Researcher: The target is a Por secretion system C-terminal sorting domain-containing protein from Maribacter: MKNVLLYFIFITTIHVGFSQSNKHEISVDIKNTIKIKVFPNPATNVINVLGLNNSPNASIIITDIYGTQVISHQWVINHNALNIPINKLEKGIYLITIQTEHQNIHRKFFKE

The starting design is a 79-residue minibinder: SINEDLERKTLALRDSLLEMLKNYTSPGGILLKKFVVEIAAGFIKEFSDDDDSDAEKMIDWEQFAGILRAVVESFIASQ

The predicted pose of the binder on its target:
């Protein structure tokens, strides 16, 4: 089992993934990294999210305009950031929701 | 300027990661190279359009670079 972030493209259909390592560390940088950035937008293959607090147990959900979950995954956030493969999504508008014990983030993006 | 410095650093990181990946010709390796190129270009556009302070932009760069390096290194280790 390798880094969960790297293997996201292998398990984009797996809801929980191999989230492992129980929640044992909570980010201490919340005060210094509040600005959330989601790019590129429009995106083709991948989105990058910056400004996240580290979390051992983050819920990532991407939904289409009808509210259907097209990506649902639980990840460990390291480096205050995520890379999320979206290459298998159809062209359209999506909502990404990232929920941790410290943050609840909602952002729209356009997949092209 | 800070934008010019960060662009140089981002392009240097992009090229370094692509060099590390040059011999990985599997579908996963090809896709990861596309991720590296796309994210680097996206980051350059993001801070060019942003009026954040220099310090905020440097923090953003460290986060972007940290996760991108980690993803590439984890892929290589899995091969």
């Amino acid at each position: 089992m390798k880094n969960v972030l790297l293997y996201f493209i292998f398990i984009t259909t797996i809801h929980v993934g191999f989230s492992q390592s129980n929640k044992h560390e909570i980010s201490v940088d919340i005060k210094n990294t509040i600005k959330i950035k989601v790019f590129p937008n429009p995106a083709t293959n991948v989105i990058n999210v910056l400004g996240l607090n580290n979390s051992p147990n983050a819920s990532i959900i991407i939904t289409d305009i009808y509210g259907t979950q097209v990506i649902s995954h639980q990840w460990v956030i390291n480096h205050n950031a995520l890379n999320i493969p979206i290459n298998k999504l159809e062209k359209g508008i999506y909502l990404i929701t990232i929920q941790t014990e410290h943050q609840n983030i909602h952002r729209k993006f356009f997949k092209e | 300027s800070i934008n010019e410095d960060l662009e140089r650093k981002t392009l240097a990181l992009r090229d370094s990661l692509l060099e590390m990946l040059k011999n990985y010709t599997s579908p996963g390796g090809i896709l990861l190279k596309k991720f590296v190129v796309e994210i680097a270009a996206g980051f350059i556009k993001e801070f060019s359009d942003d009026d954040d302070s220099d310090a905020e932009k440097m923090i953003d760069w460290e986060q972007f670079a940290g996760i991108l390096r980690a993803v590439v290194e984890s892929f290589i280790a899995s091969q």

How does it sit?

Modeller: Its second and third helices lie across the target's strands and adjoining loops, covering target Phe39, Val46 and Leu50. The acidic loop between those helices meets target Lys35 and Lys37. Every structure here is modelled, and every binding effect is predicted from those structures rather than measured.

Researcher: What does serine in place of Asp52 do?

Modeller: Asp52, in the binder's loop, forms salt bridges with target Lys35 and Lys37. The variant is predicted to bind worse than the parent, meaning the best design so far. Serine makes only a hydrogen bond to Lys37, and the binder shifts, suggesting that the charge helps position it.

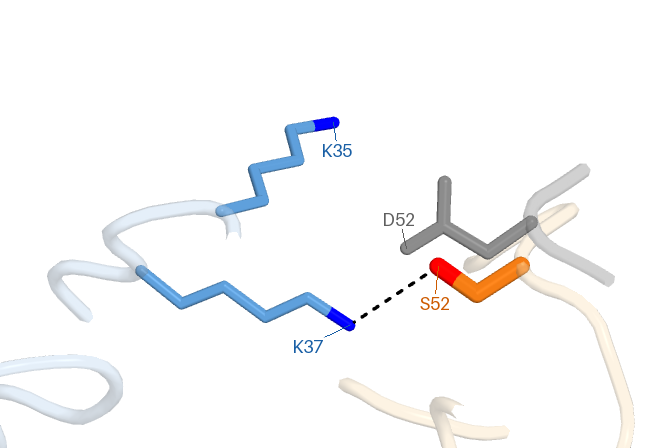
Serine in place of Asp52 beside target Lys35 and Lys37, with the old side chain gray, the new orange and target residues blue. Each close-up shows one of several predicted models, with close polar atoms joined by dashes; the text follows the consensus of the predictions, so the two can differ.

Researcher: And isoleucine in place of Glu38?

Modeller: From helix 2, Glu38 rests against target Pro40, Thr44, Asn45 and Val46, hydrogen bonding to Asn45 and to the backbone of Thr44 and Asn45. Computed binding goes down sharply. No reliable placement emerges, probably because isoleucine's side chain cannot make those bonds.

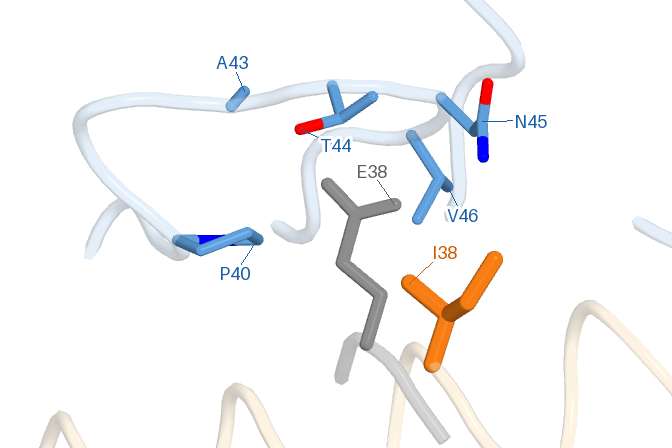
Isoleucine in place of Glu38, near target Thr44 and Asn45.

Researcher: What about valine in place of Phe43?

Modeller: Phe43, also on helix 2, lies against target Phe39 and Leu50. Predicted binding is much weaker, and the binder's position becomes uncertain. Valine may be too short to reach that hydrophobic pair.

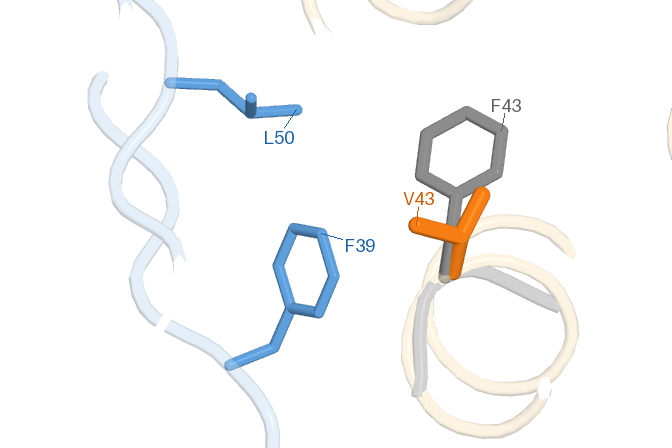
Valine in place of Phe43, overlaid on the parent's pose beside target Phe39 and Leu50.

Researcher: Then tryptophan in place of Phe43?

Modeller: This puts a larger ring where phenylalanine meets the same pair. It scores far below the parent, with no convincing arrangement of the complex. The double ring may not fit the available space.

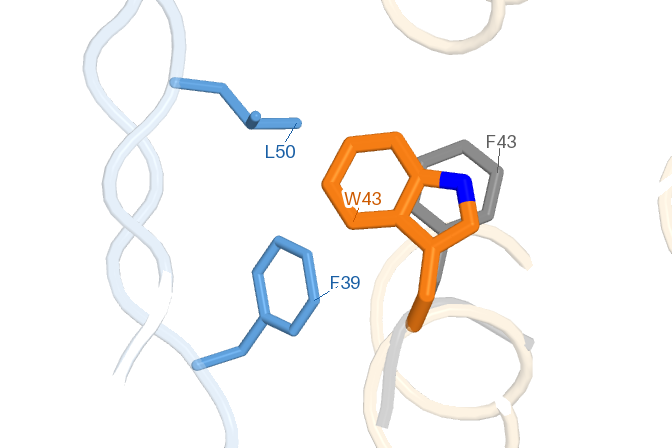
Tryptophan in place of Phe43, overlaid on the parent's pose beside target Phe39 and Leu50.

Researcher: How does tryptophan in place of Glu38 fare?

Modeller: It replaces the glutamate bonded to target Thr44 and Asn45, and is far less likely to bind, by the model. Its contacts cannot be trusted, but a bulky ring presumably cannot substitute for a carboxylate that accepts hydrogen bonds.

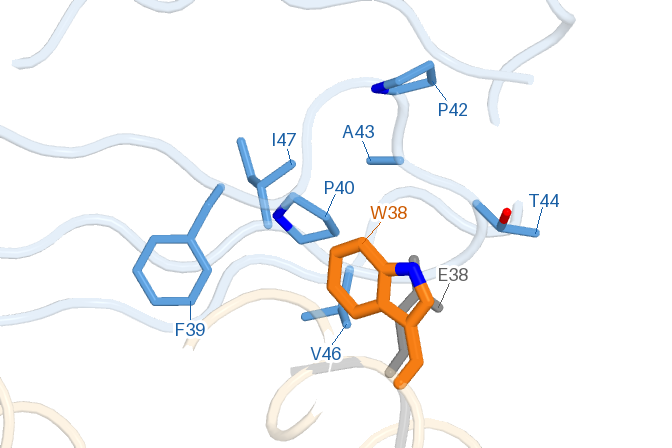
Tryptophan in place of Glu38, overlaid on the parent's pose near target Pro40, Thr44 and Val46.

Researcher: And tyrosine in place of Phe43?

Modeller: That adds a hydroxyl to the ring touching target Phe39 and Leu50. Computed binding goes down steeply, leaving no dependable pose. This parent may have trouble accommodating a polar tip there.

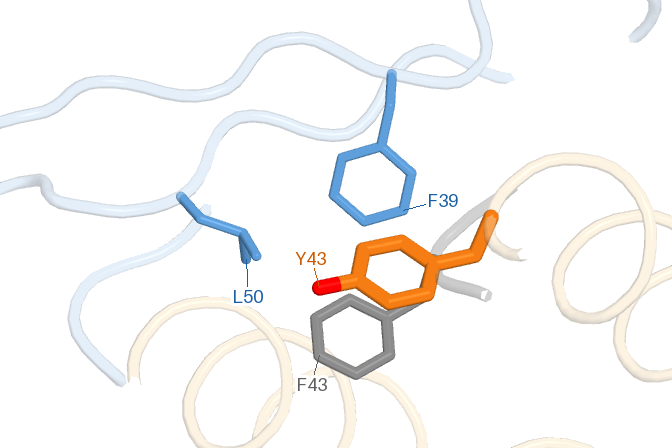
Tyrosine in place of Phe43, with target Phe39 and Leu50.

Researcher: What happens with methionine in place of Phe47?

Modeller: Phe47, on helix 2, has no consistent contact with the target. The variant is predicted to bind better and becomes the parent. Methionine has no consistent contact either, although binder Val71 now touches target Phe10. The effect may be indirect, through packing within the binder.

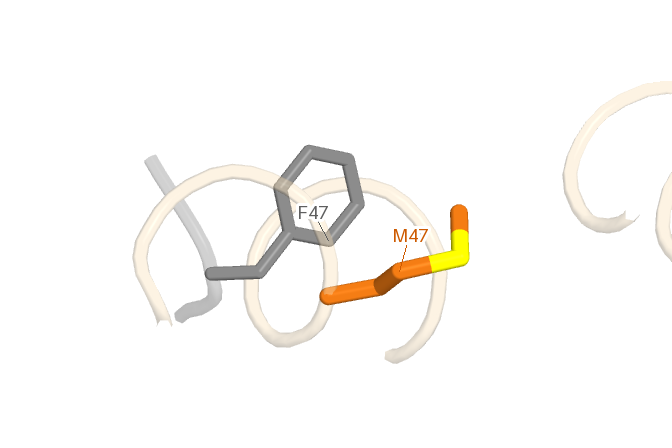
Methionine in place of Phe47, with no target residue close enough to draw.

Researcher: What about valine in place of Ile39?

Modeller: The binder's Ile39, on helix 2, sits against target Val46 and Asn48. Valine scores far below the parent, and the model cannot place the binder reliably. Losing a carbon may loosen the packing while offering no new interaction in return.

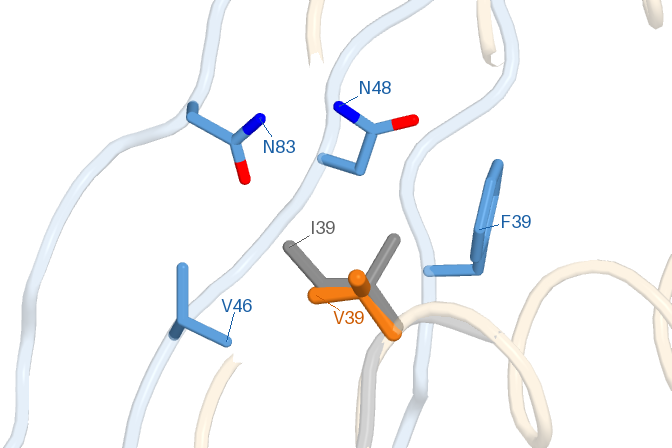
Valine in place of Ile39, overlaid on the parent's pose near target Val46 and Asn48.

Researcher: And tyrosine in place of Glu46?

Modeller: Glu46, late in helix 2, leans on target Lys37 and Phe39. Predicted binding is much weaker. Tyrosine keeps both contacts and hydrogen bonds to Lys37, but binder Asp60 stops packing against that lysine. A neutral hydrogen bond may be a poor trade for negative charge here.

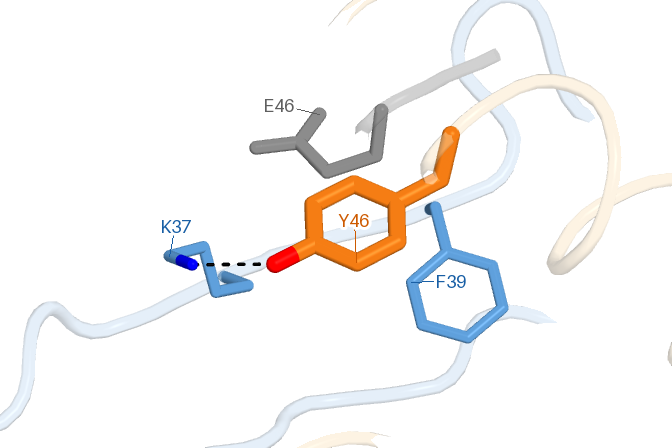
Tyrosine in place of Glu46, beside target Lys37 and Phe39.

Researcher: How about tryptophan in place of Glu46?

Modeller: Again a ring replaces the acid beside target Lys37 and Phe39. This design is predicted to bind far worse, and has no trustworthy pose. Both edits remove charge and add bulk, so either change could be responsible.

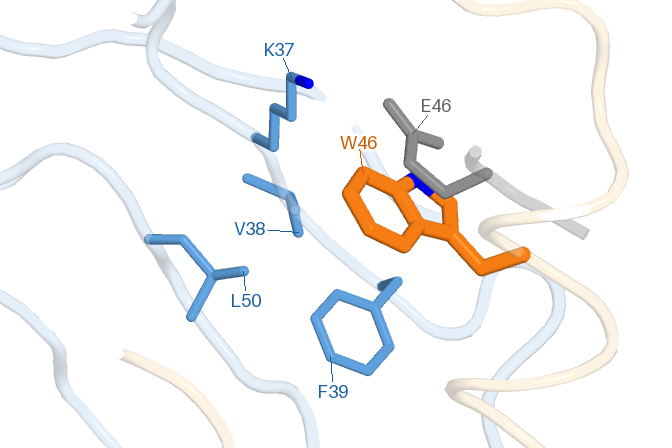
Tryptophan in place of Glu46, near target Lys37 and Phe39.

Researcher: On helix 3, what does threonine in place of Gln63 do?

Modeller: Gln63 hydrogen bonds to the backbone of target Gly51 and touches target Asn80. Computed binding goes down a long way, and the placement is unresolved. Threonine branches next to the backbone, which may sit badly in this helix.

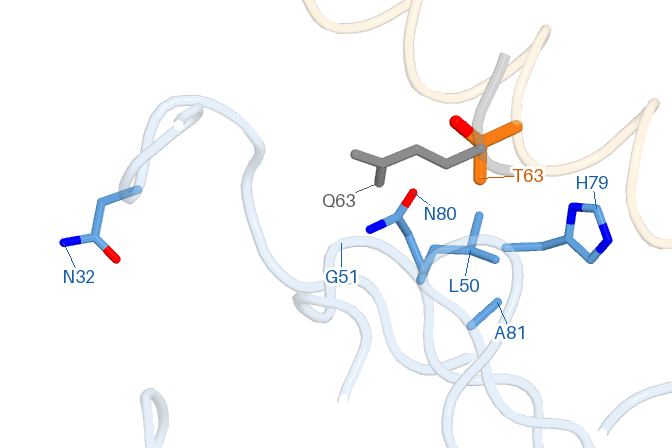
Threonine in place of Gln63, near target Gly51 and Asn80.

Researcher: And isoleucine in place of Phe35?

Modeller: Phe35, on helix 2, covers target Asn45, Val46 and Pro85. Predicted binding is much stronger, so the edit is carried forward. Isoleucine keeps the Val46 and Pro85 contacts, while binder Leu31 reaches target Asn45 and binder Ile39 reaches target Phe39. A more compact hydrophobic side chain may let the helix settle better.

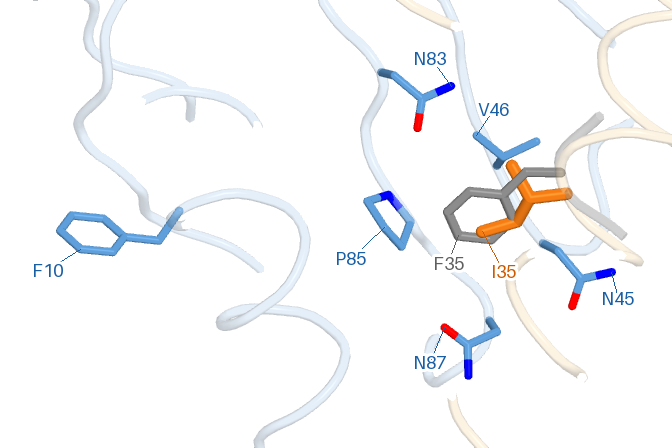
Isoleucine in place of Phe35, beside target Asn45, Val46 and Pro85.

Researcher: What comes of asparagine in place of Gln63?

Modeller: This shortens the amide side chain that meets target Gly51 and Asn80. It scores about level with the parent and is not kept. Asparagine touches target His79 instead, and contacts appear elsewhere, including a salt bridge from binder Asp51 to target Lys35. These may offset the lost hydrogen bond.

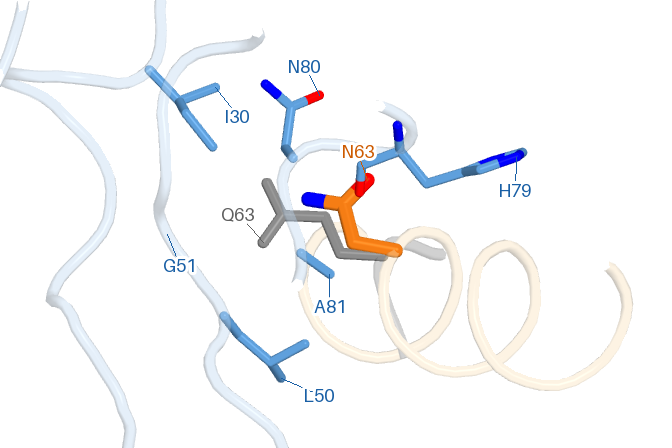
Asparagine in place of Gln63, near target Gly51, His79 and Asn80.

Researcher: And alanine in place of Ile67?

Modeller: Ile67, on helix 3, rests on target Ala81 and Leu82. By the model, the variant is much less likely to bind. Alanine reaches only Ala81, and helix 2 loses contacts too, including binder Ile35 with target Pro85 and binder Glu38 with target Pro40. Isoleucine's bulk probably helps seat both helices.

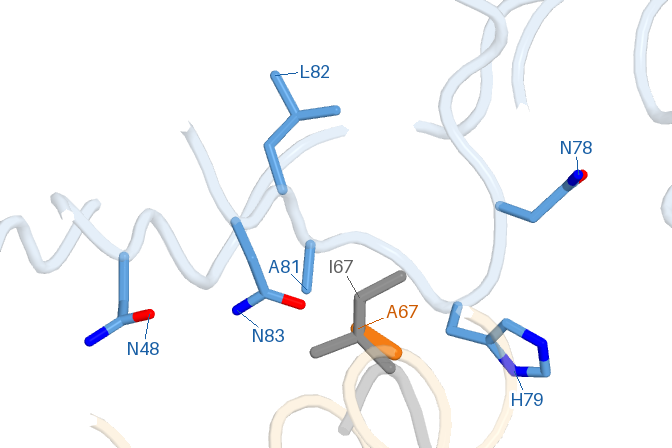
Alanine in place of Ile67, beside target Ala81 and Leu82.

Researcher: What about serine in place of Ile39?

Modeller: In this parent, Ile39 touches target Phe39, Val46 and Asn48. Computed binding goes up, making this the new parent. Serine hydrogen bonds to target Asn48 and Asn83, and binder Phe43 regains contact with target Leu50. Pairing with those amides seems to repay the lost packing, something valine's side chain cannot do.

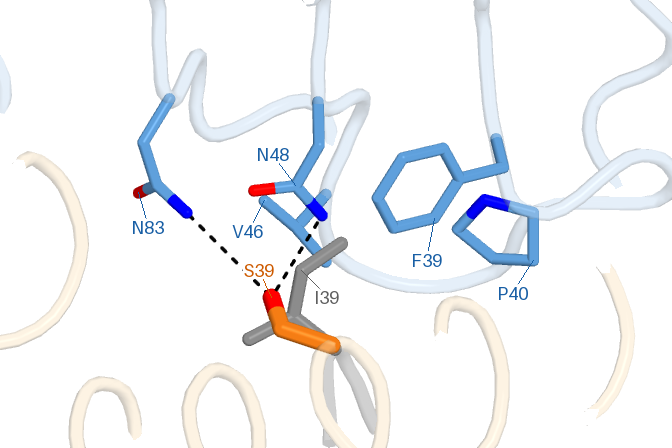
Serine in place of Ile39, with target Val46, Asn48 and Asn83.

Researcher: How does asparagine in place of Val71 fare?

Modeller: Val71, on helix 3, touches target Asn83. Predicted binding is essentially unchanged, so valine stays. Asparagine hydrogen bonds to Asn83, which binder Ile67 now touches too. The bond may only just cover the cost of taking an amide out of water.

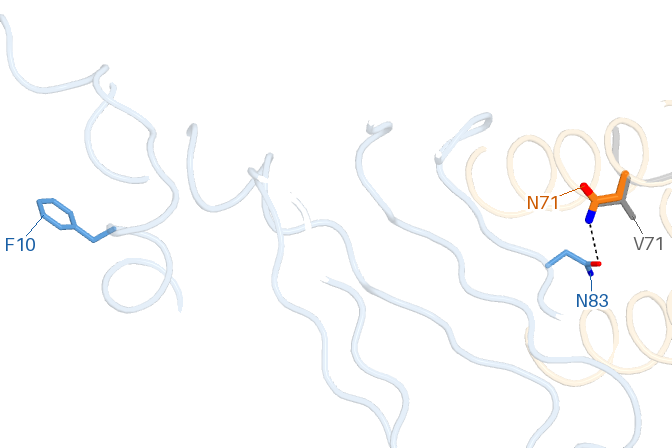
Asparagine in place of Val71, near target Phe10 and Asn83.

Researcher: What does tyrosine in place of Phe43 do on this parent?

Modeller: Phe43 lies against target Phe39 and Leu50, as in the earlier round. This time tyrosine scores about the same as the parent, and is not adopted. It keeps the Phe39 contact but loses Leu50. The intervening edits apparently make the hydroxyl tolerable, though none can be singled out.

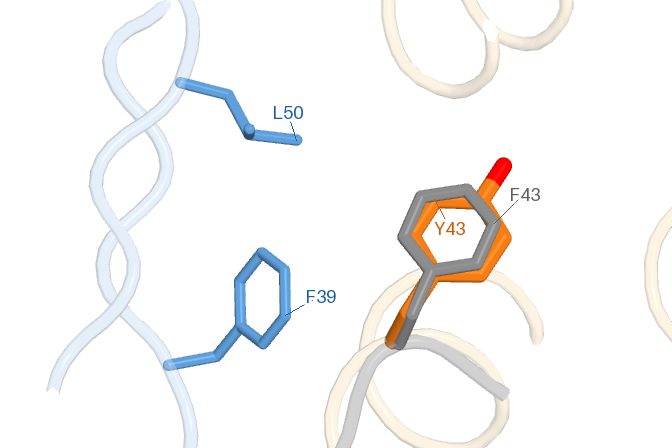
Tyrosine in place of Phe43, beside target Phe39 and Leu50.

Researcher: And leucine in place of Gln63?

Modeller: Gln63 still bonds to target Gly51 and touches target Asn80. Computed binding holds about steady, and the parent stays. Leucine meets target Ile30 and Asn80, while binder Ile59 and Ala70 reach target Ile34 and His79, respectively. Added packing may compensate for the missing bond.

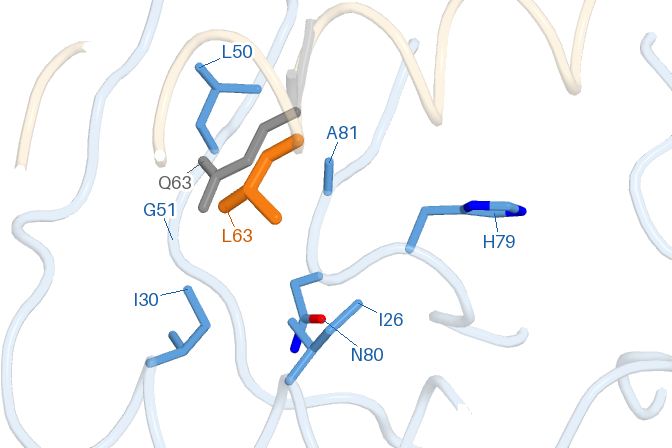
Leucine in place of Gln63, near target Ile30, Gly51 and Asn80.

Researcher: What about methionine in place of Phe75?

Modeller: Phe75, on helix 3, makes no lasting contact with the target. The variant is predicted to bind about as well and is not carried forward. Methionine also stays largely clear of the target, which probably explains the indifference.

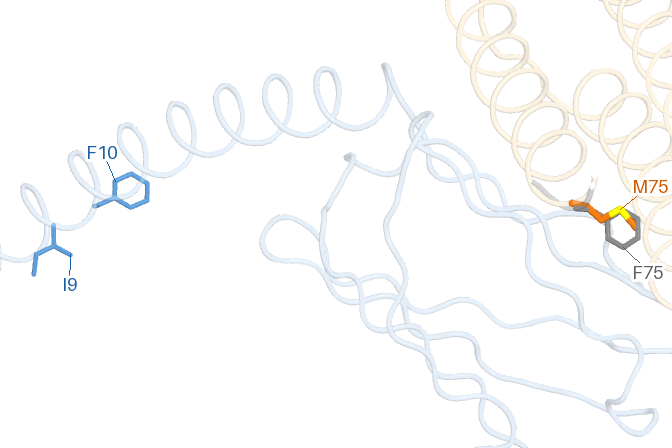
Methionine in place of Phe75, with target Ile9 and Phe10.

Researcher: Which design ranks highest overall?

Modeller: The one with methionine in place of Phe47, isoleucine in place of Phe35 and serine in place of Ile39. Its interface is modelled with confidence, and it is predicted to bind far better than the start. Its sequence is: SINEDLERKTLALRDSLLEMLKNYTSPGGILLKKIVVESAAGFIKEMSDDDDSDAEKMIDWEQFAGILRAVVESFIASQ

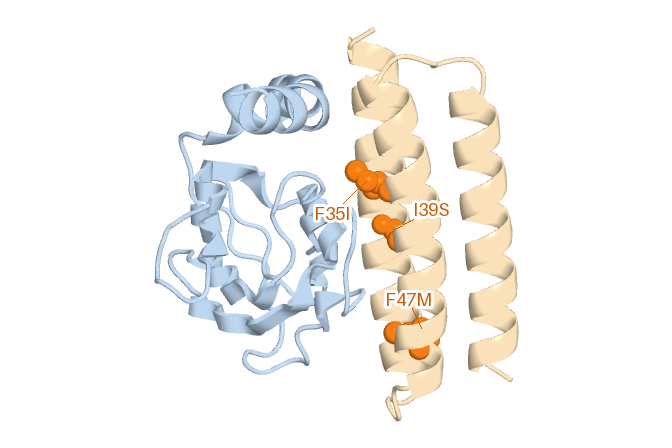
The final complex, with the target pale blue, the binder pale orange and the changed side chains as orange spheres.

Researcher: So what does this target want from a binder?

Modeller: On helix 2, the predictions favor a compact hydrophobic residue at 35 against target Val46 and Pro85, glutamate at 38 for the backbone of target Thr44 and Asn45, and a small hydrogen-bonding residue at 39 between target Asn48 and Asn83. Position 43 suits a single aromatic ring against target Phe39, with phenylalanine more dependable than tyrosine. Methionine is preferred to phenylalanine at 47, apparently indirectly.

They also favor acids at binder positions 46 and 52, facing the target's lysines, and isoleucine's bulk at 67 over target Ala81 and Leu82. Binder positions 63, 71 and 75 allow some variation.

They argue against removing those acids, replacing Glu38 with a hydrophobic residue, putting valine at 39, valine or tryptophan at 43, threonine at 63 or alanine at 67. Each preference comes from a particular parent, and tyrosine at 43 shows how much an edit's predicted cost can change with its neighbours.